Q: The target is DNA repair protein RecO from the Microgenomates group: MTSYTDQGVVIKRSNFGEADRIITLFTQNHGKVTVIARGVRKPTSKRAGSIELFNLIKASFIKGRGELDTLGEVQSLETFSTWRKHLGRVNIAYQLVEIIDKITPDHQPHPKVFAMLLKFLSEIGNLKIDWELEIGNWKLQILQDLGYWPEDKIFVKDIDQFIENLINRPLHSPKLLHKIRH

The starting nanobody, numbered sequentially, is: QVQLVESGGGSVQAGGSLRLSCVASGDISNVLEYGWFRQAPGKEREGVAALITVLGKTYYADSVKGRFTVSLDNAKNTVYLQMNSLKPEDTALYYCAASFDVLKGGLRPSDYAYWGQGTQVTVSA

Predicted starting complex, target first:
Amino acid sequence: MTSYTDQGVVIKRSNFGEADRIITLFTQNHGKVTVIARGVRKPTSKRAGSIELFNLIKASFIKGRGELDTLGEVQSLETFSTWRKHLGRVNIAYQLVEIIDKITPDHQPHPKVFAMLLKFLSEIGNLKIDWELEIGNWKLQILQDLGYWPEDKIFVKDIDQFIENLINRPLHSPKLLHKIRH
Amino acid sequence: QVQLVESGGGSVQAGGSLRLSCVASGDISNVLEYGWFRQAPGKEREGVAALITVLGKTYYADSVKGRFTVSLDNAKNTVYLQMNSLKPEDTALYYCAASFDVLKGGLRPSDYAYWGQGTQVTVSA
Repeated sequence: MTSYTDQGVVIKRSNFGEADRIITLFTQNHGKVTVIARGVRKPTSKRAGSIELFNLIKASFIKGRGELDTLGEVQSLETFSTWRKHLGRVNIAYQLVEIIDKITPDHQPHPKVFAMLLKFLSEIGNLKIDWELEIGNWKLQILQDLGYWPEDKIFVKDIDQFIENLINRPLHSPKLLHKIRH
Repeated sequence: QVQLVESGGGSVQAGGSLRLSCVASGDISNVLEYGWFRQAPGKEREGVAALITVLGKTYYADSVKGRFTVSLDNAKNTVYLQMNSLKPEDTALYYCAASFDVLKGGLRPSDYAYWGQGTQVTVSA
């Protein structure tokens, strides 16, 4: 069995079958990967809390015969607990991971974007109430590191509209935040 | 490929202060944790402090808590160790170390891939 170890942020997850989950990780060295986490919905599971959305984990990944590799051992490294009970701040985390999920190809490493995502997630709890400019700057930095905007050119557009045009589909998380506020 | 160069060591009387610097160069955008270590004559290298770069979290050995502070200046790519209320038992060769992984307060030398050559700190009674 071929396996590897990496660190990654849980950016998407869904239930699978009776006891399993499918999770998408944005990893430091292996890009965006989607794997099956077996048995994590069982009452006796010790891994369920470690694979919560937005967690930074260290994990092993086991090549399977099927379409998805299997998530092996997991160590929780950071849970970003300071803002999880604040609906508006949780929505910021959803916006960041949605962009990464929709704009990055599978298995393509982006170590700078990985480090940037960790930084932004850690800072959500410290944002001032009028955070829209700062979040926009975070999104722009992600685009710049991915090569979708030059670092030496001023950005004067609606960042969410720009990203939607780039990926040719809507971003759902920003629209939800707008509805919550109103 | 990360290069680390320490400076700021020297001799000081007990109760004094020193600030060590560690300038990082090379593939430093991939560094996610820095550590400070020390080795006194006849002893094993021990972890002193660690900083997770992008998360801003700091960790300290119990023997230095409240006296030492680790910090990072991203603009200068420099990690600092501010050492206050120094004691003779703080006398050691101090090393800076770097890791591409988040180590969650890595104070074990085996967790780090990149090392400086060290700077001597001597604290007189």

A: Every structure and binding outcome here is a computational prediction, not a measurement.

Q: What happens with I to V at binder position 28 and D to V at position 101?

A: The pair scores above the start and becomes the incumbent. Position 28, in CDR1, makes no lasting contact either way. In CDR3, V101 rests against target Q7 as D101 did, while binder L32 loses its packing on target F114. Removing a charge from the interface may help, but neither substitution is tested alone.

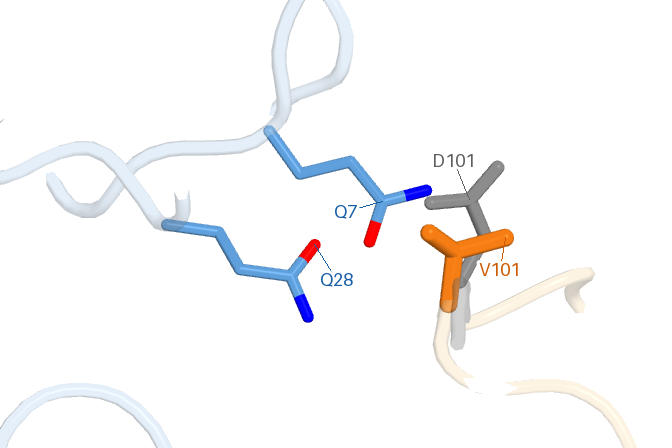
D to V at position 101 near target Q7 and Q28, with the old side chain gray, the new one orange and target residues blue. In every panel, a dashed line is a polar contact in that particular model; the text counts only contacts that most of the models share.

Q: And S to D at position 29, F to Q at 100 and G to D at 105?

A: Predicted binding tightens, and all three carry forward. Positions 29 and 105 stay off the target, and Q100 keeps the backbone hydrogen bond to target Q28. Elsewhere, binder V54 trades target K119 for A115, binder L55 gains target S122, and binder K104 gains target Q75. The binder may settle differently, though no single substitution can be credited.

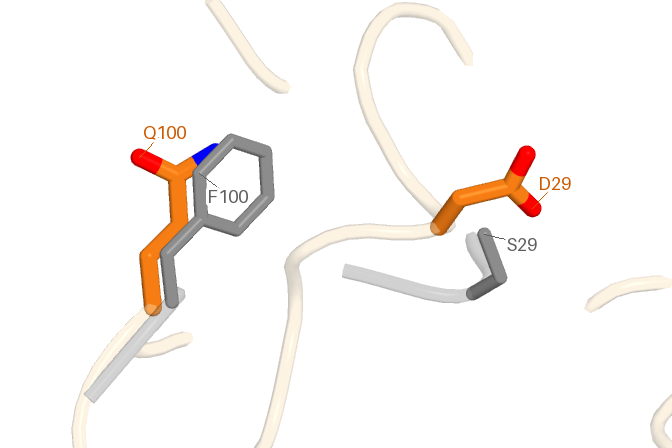
F to Q at position 100 and S to D at position 29.

Q: What about L to Q at position 32?

A: It scores far below the incumbent. Binder L32, in CDR1, only grazes target Q28, F114 and A115, yet with glutamine no reliable binding arrangement emerges. Such light contact hardly explains the loss; leucine may support the loop's shape or shelter that largely nonpolar patch.

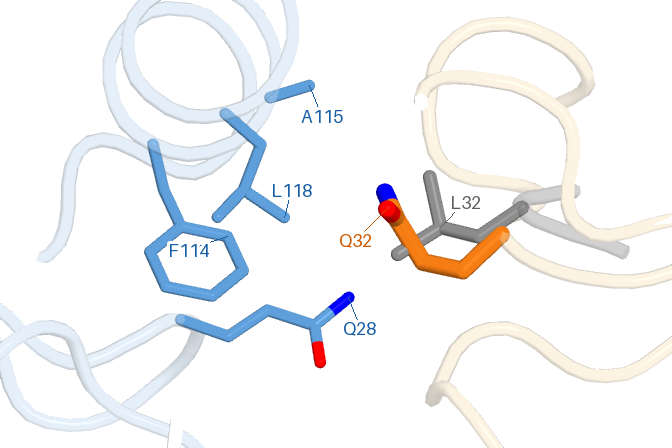
L to Q at position 32, beside target Q28, F114, A115 and L118.

Q: How do V to I at position 102 and K to Q at 104 fare?

A: Together they are predicted to bind more weakly. I102 keeps the backbone hydrogen bond to target Q7 but loses valine's packing on target L56. Q104 still touches target L77, but hydrogen bonds to Q75 and the L77 backbone replace lysine's bond to the S76 backbone. Binder L55 also slips off target S122, and binder V101 off Q7. The new bonds apparently do not offset these losses.

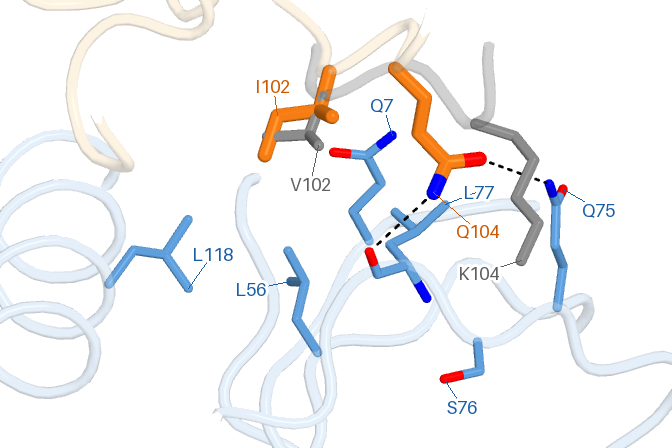
K to Q at position 104 and V to I at 102, with target Q7, L56, Q75, S76, L77 and L118.

Q: Does D to E at position 111 matter?

A: It scores level with the incumbent, which stays. This CDR3 position has no regular target contact with either residue, and the charge is unchanged.

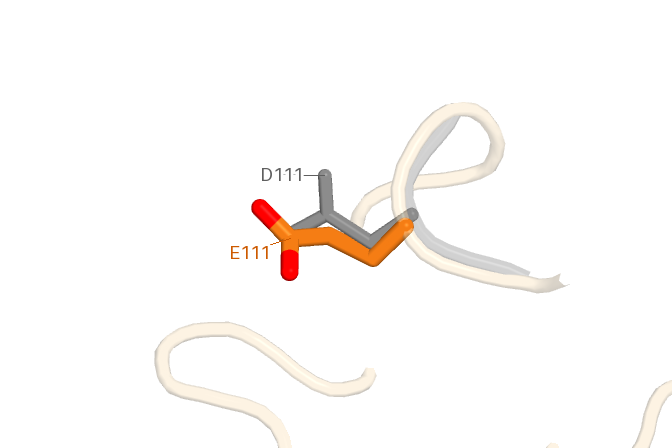
D to E at position 111.

Q: What does T to S at position 53 do?

A: This version scores above the incumbent and replaces it. Neither residue holds onto the target, so contacts do not explain the gain. Dropping a methyl group might help CDR2 position the neighboring V54 and L55.

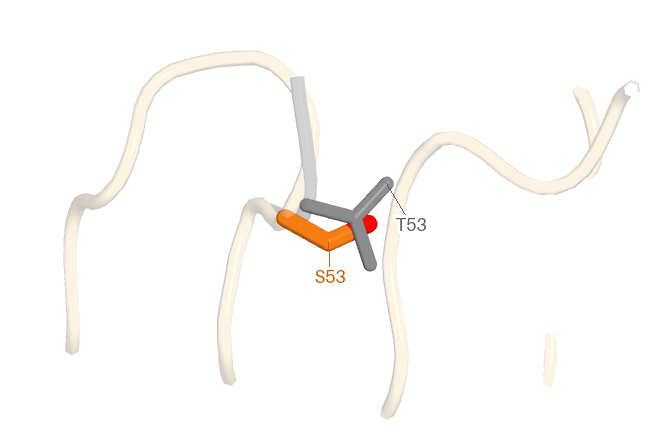
T to S at position 53.

Q: Suppose the step is V to F at position 101 with K to E at 104?

A: Predicted binding is much weaker. F101 touches target Q28 as well as Q7. E104 packs against and hydrogen bonds to target Q75, but gives up lysine's contact with L77 and its bond to the S76 backbone. A carboxylate cannot donate a hydrogen bond to a backbone carbonyl as lysine can, which may matter, although the bulkier F101 could also contribute.

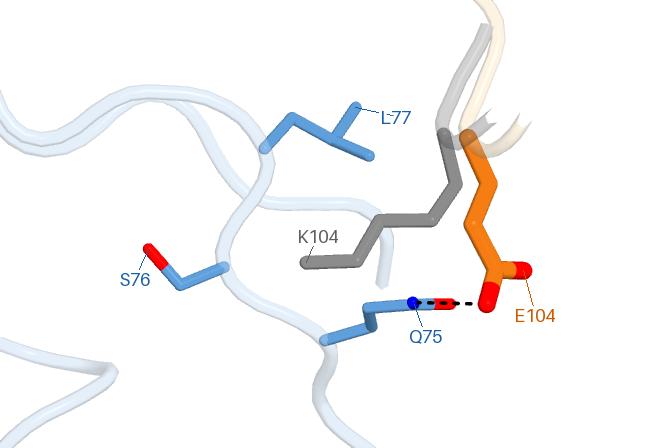
K to E at position 104, with target Q75, S76 and L77.

Q: And L to R at position 32?

A: The design falls far below the incumbent. Leucine's light touch on target Q28, F114 and A115 gives way to an uncertain placement of the binder. Since glutamine fares similarly, the site seems to suit leucine better than long polar side chains, charged or not.

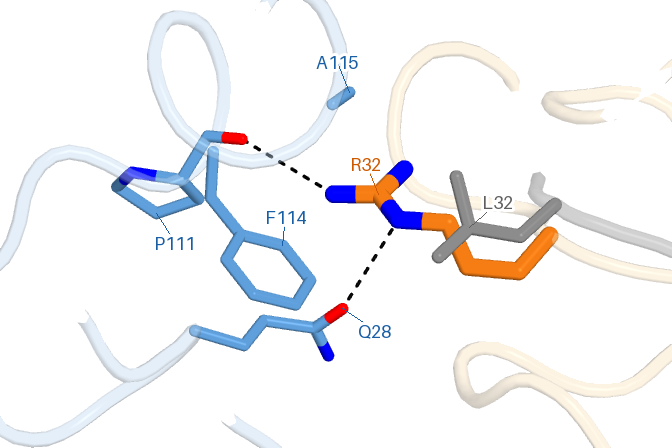
L to R at position 32, near target Q28, P111, F114 and A115.

Q: What follows from Q to K at position 100?

A: Predicted binding hardly changes, so Q100 stays. Lysine makes the same backbone hydrogen bond to target Q28, a contact that needs no particular side chain.

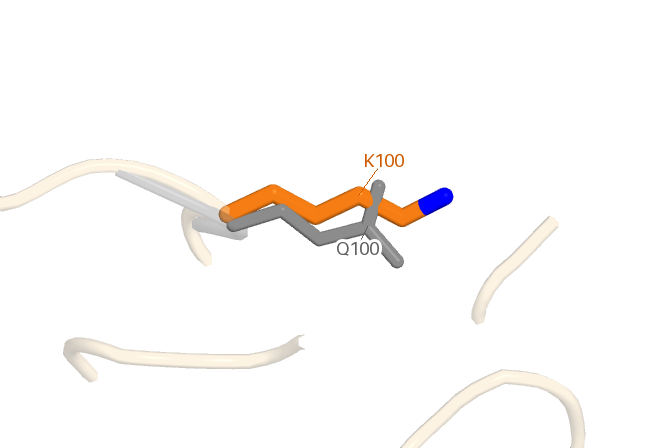
Q to K at position 100.

Q: What about V to I at position 102 alone?

A: It scores below the incumbent. The backbone bond to target Q7 survives, but where valine packs against both target L56 and L77, isoleucine reaches only L56. One extra carbon seems enough to disturb a close fit.

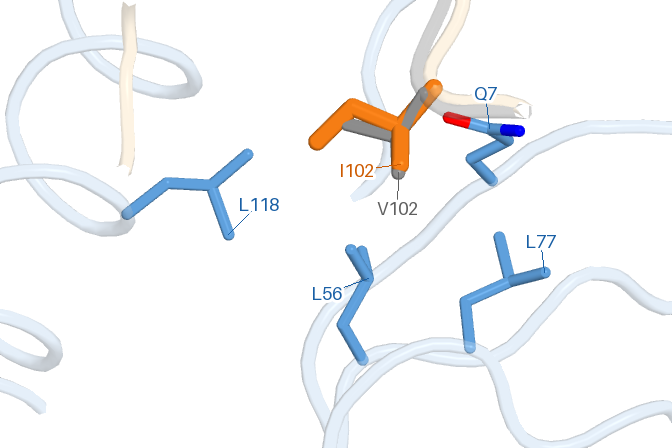
V to I at position 102, among target Q7, L56, L77 and L118.

Q: How about L to F at position 32, K to N at 57 and R in place of K at 104?

A: The trio is predicted to bind far more weakly, and no dependable complex forms in the model. It alters the leucine near target F114, removes the CDR2 salt bridge from binder K57 to target E78, and replaces the lysine bonded to the target S76 backbone. Neutral asparagine cannot form a salt bridge, but any of the three could be responsible.

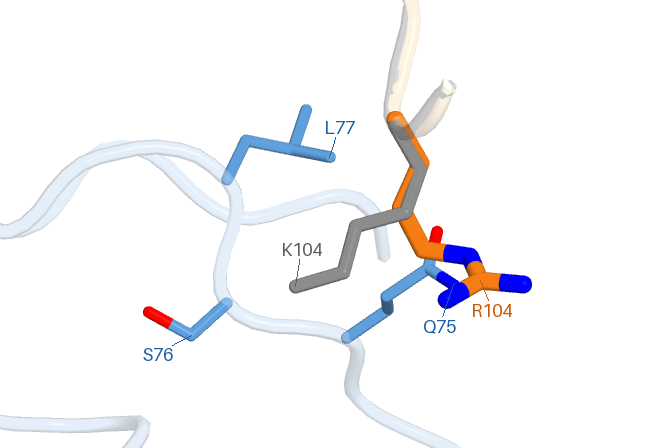
K to R at position 104, overlaid on the earlier design's pose, with target Q75, S76 and L77.

Q: What if Q to F at position 100 and V to D at 101 restore the starting residues?

A: That step scores below the incumbent. The backbone bond to target Q28 and the packing on target Q7 both persist, so the contacts offer no explanation. Aspartate may pay a price for shedding water beside Q7, but its effect is not separated from phenylalanine's.

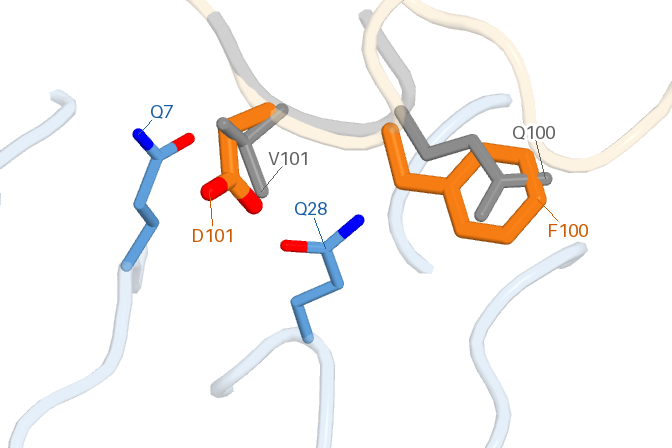
V to D at position 101 and Q to F at 100, with target Q7 and Q28.

Q: And V to F at position 102?

A: Predicted binding weakens sharply. Valine bonds through its backbone to target Q7 and nestles against L56 and L77, whereas phenylalanine leaves the binder without a convincing position. Taken with isoleucine, this suggests little room for anything larger than valine.

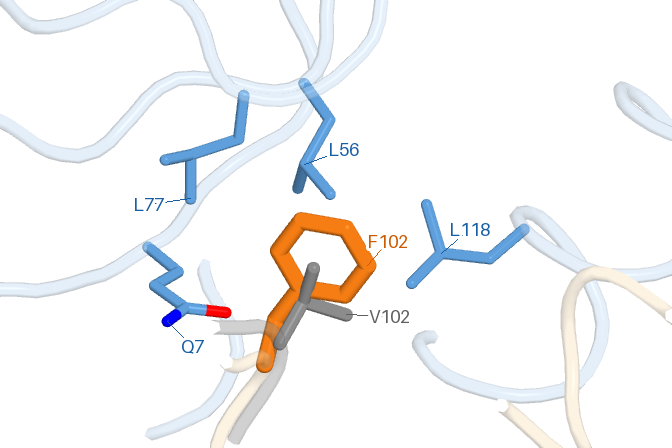
V to F at position 102, with target Q7, L56, L77 and L118.

Q: What comes of L to N at position 55, V to H at 102 and K to N at 104?

A: They score far below the incumbent, and the binding geometry is unresolved. Binder L55 ordinarily lies against target E78, F80, L118 and S122, V102 against L56 and L77, and K104 along Q75 to L77. Polar replacements at 55 and 102 and a shorter one at 104 plausibly weaken both CDR2 and CDR3 contacts, in unknown shares.

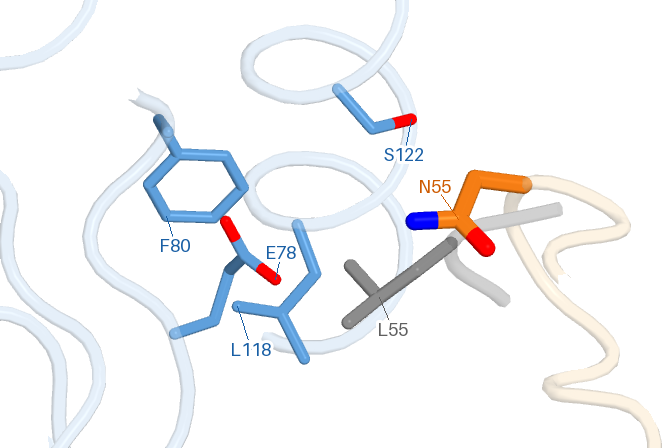
L to N at position 55, superposed on the earlier design's pose, with target E78, F80, L118 and S122.

Q: What of L to V at position 32, K to H at 57 and V to I at 102?

A: Much weaker binding is predicted, with no trustworthy docking. Valine shortens the side chain near target F114, and mostly neutral histidine is a poor partner for target E78. I102 alone costs less, so the other substitutions probably add to the loss.

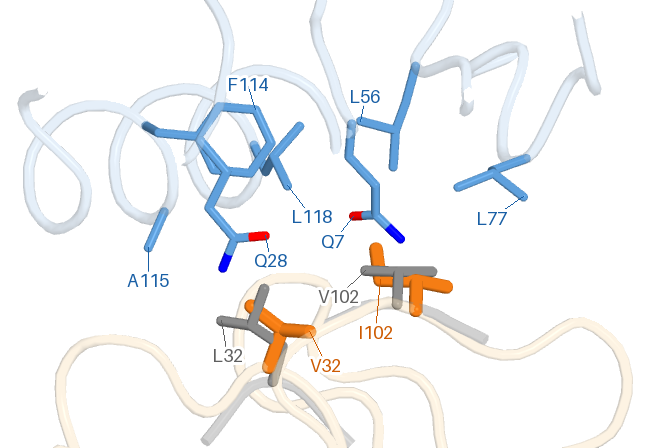
V to I at position 102 and L to V at 32, with target Q7, Q28, L56, L77, F114, A115 and L118.

Q: And V to S at position 54 with L to Q at 55?

A: This pair lands far below the incumbent, and the model cannot place it with confidence. Binder V54 normally covers target A115 and L118, while L55 adjoins it over F80 and L118. Making both polar likely removes the hydrophobic packing that holds CDR2 there.

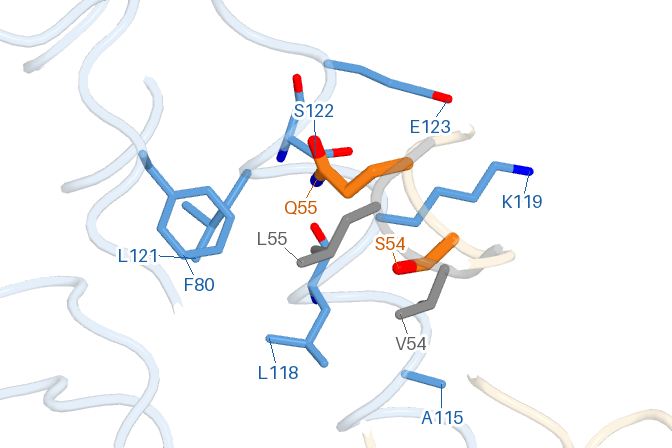
L to Q at position 55 and V to S at 54, laid onto the earlier design's pose, with target F80, A115, L118, K119 and S122.

Q: What does Q to L at position 100 give?

A: The two score about equally, and the incumbent stands. The backbone bond to target Q28 remains, so polar, charged and aliphatic side chains all appear acceptable here.

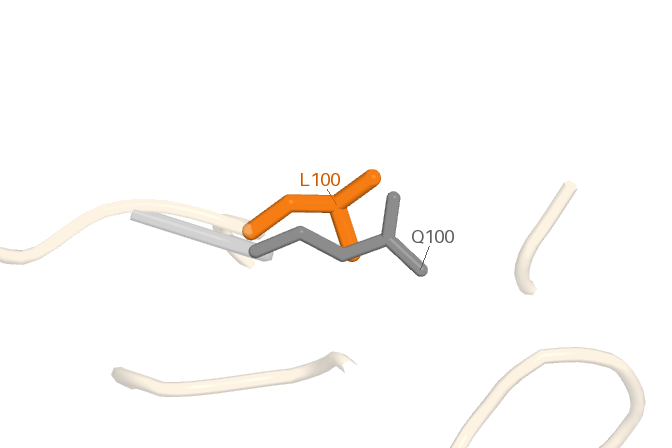
Q to L at position 100.

Q: How does E to T at position 33 do?

A: It is predicted to bind more tightly and becomes the incumbent. Neither residue at this CDR1 position has a stable target contact, and binder K104 even loses its packing on target Q75. The contacts leave the gain unexplained; an indirect effect on the loops is possible.

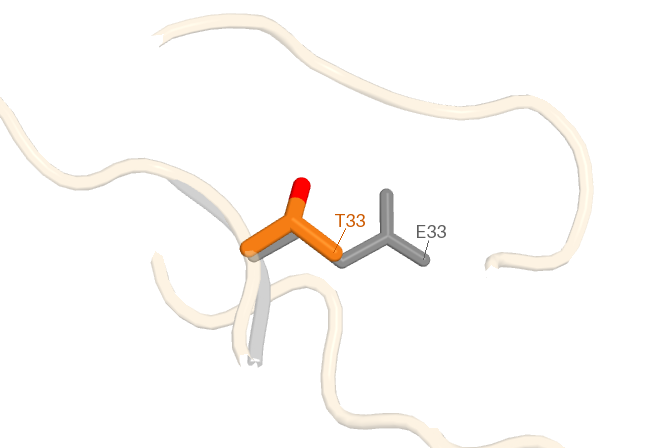
E to T at position 33.

Q: Which design comes out best overall?

A: That incumbent, which scores far above the start and has a confidently predicted interface. It carries V28, D29, T33, S53, Q100, V101 and D105: QVQLVESGGGSVQAGGSLRLSCVASGDVDNVLTYGWFRQAPGKEREGVAALISVLGKTYYADSVKGRFTVSLDNAKNTVYLQMNSLKPEDTALYYCAASQVVLKDGLRPSDYAYWGQGTQVTVSA

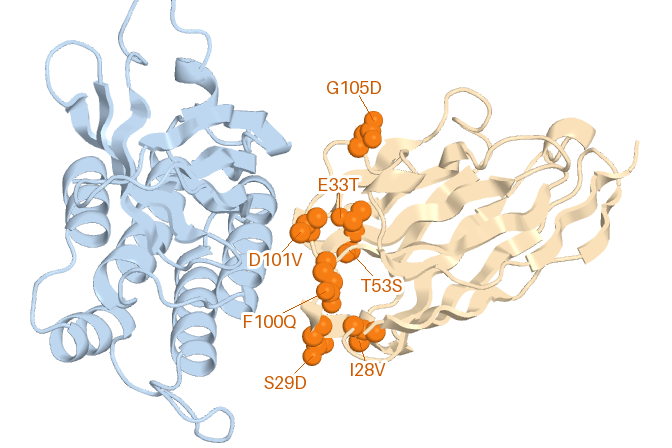
The whole final complex, with the target pale blue, the binder pale orange and side chains that differ from the start as orange spheres.

Q: So what does this target want from a binder?

A: The predictions favor nonpolar side chains in CDR2, with V54 on target A115 and L118 and L55 on F80 and L118, beside a positive K57 paired with target E78. In CDR3 they favor a small hydrophobic V102 against target L56 and L77, valine at 101 beside target Q7, and K104 reaching the target S76 backbone. The support for 54, 55, 57, 101 and 104 comes from combined substitutions, so it is less certain. Position 100 bonds to target Q28 through its backbone and accepts varied side chains.

The predictions argue against enlarging V102, making 54 and 55 polar, removing either lysine, or replacing L32 with a polar residue, despite its slight contact. They also favor S53 and T33, which make no steady contact with the target.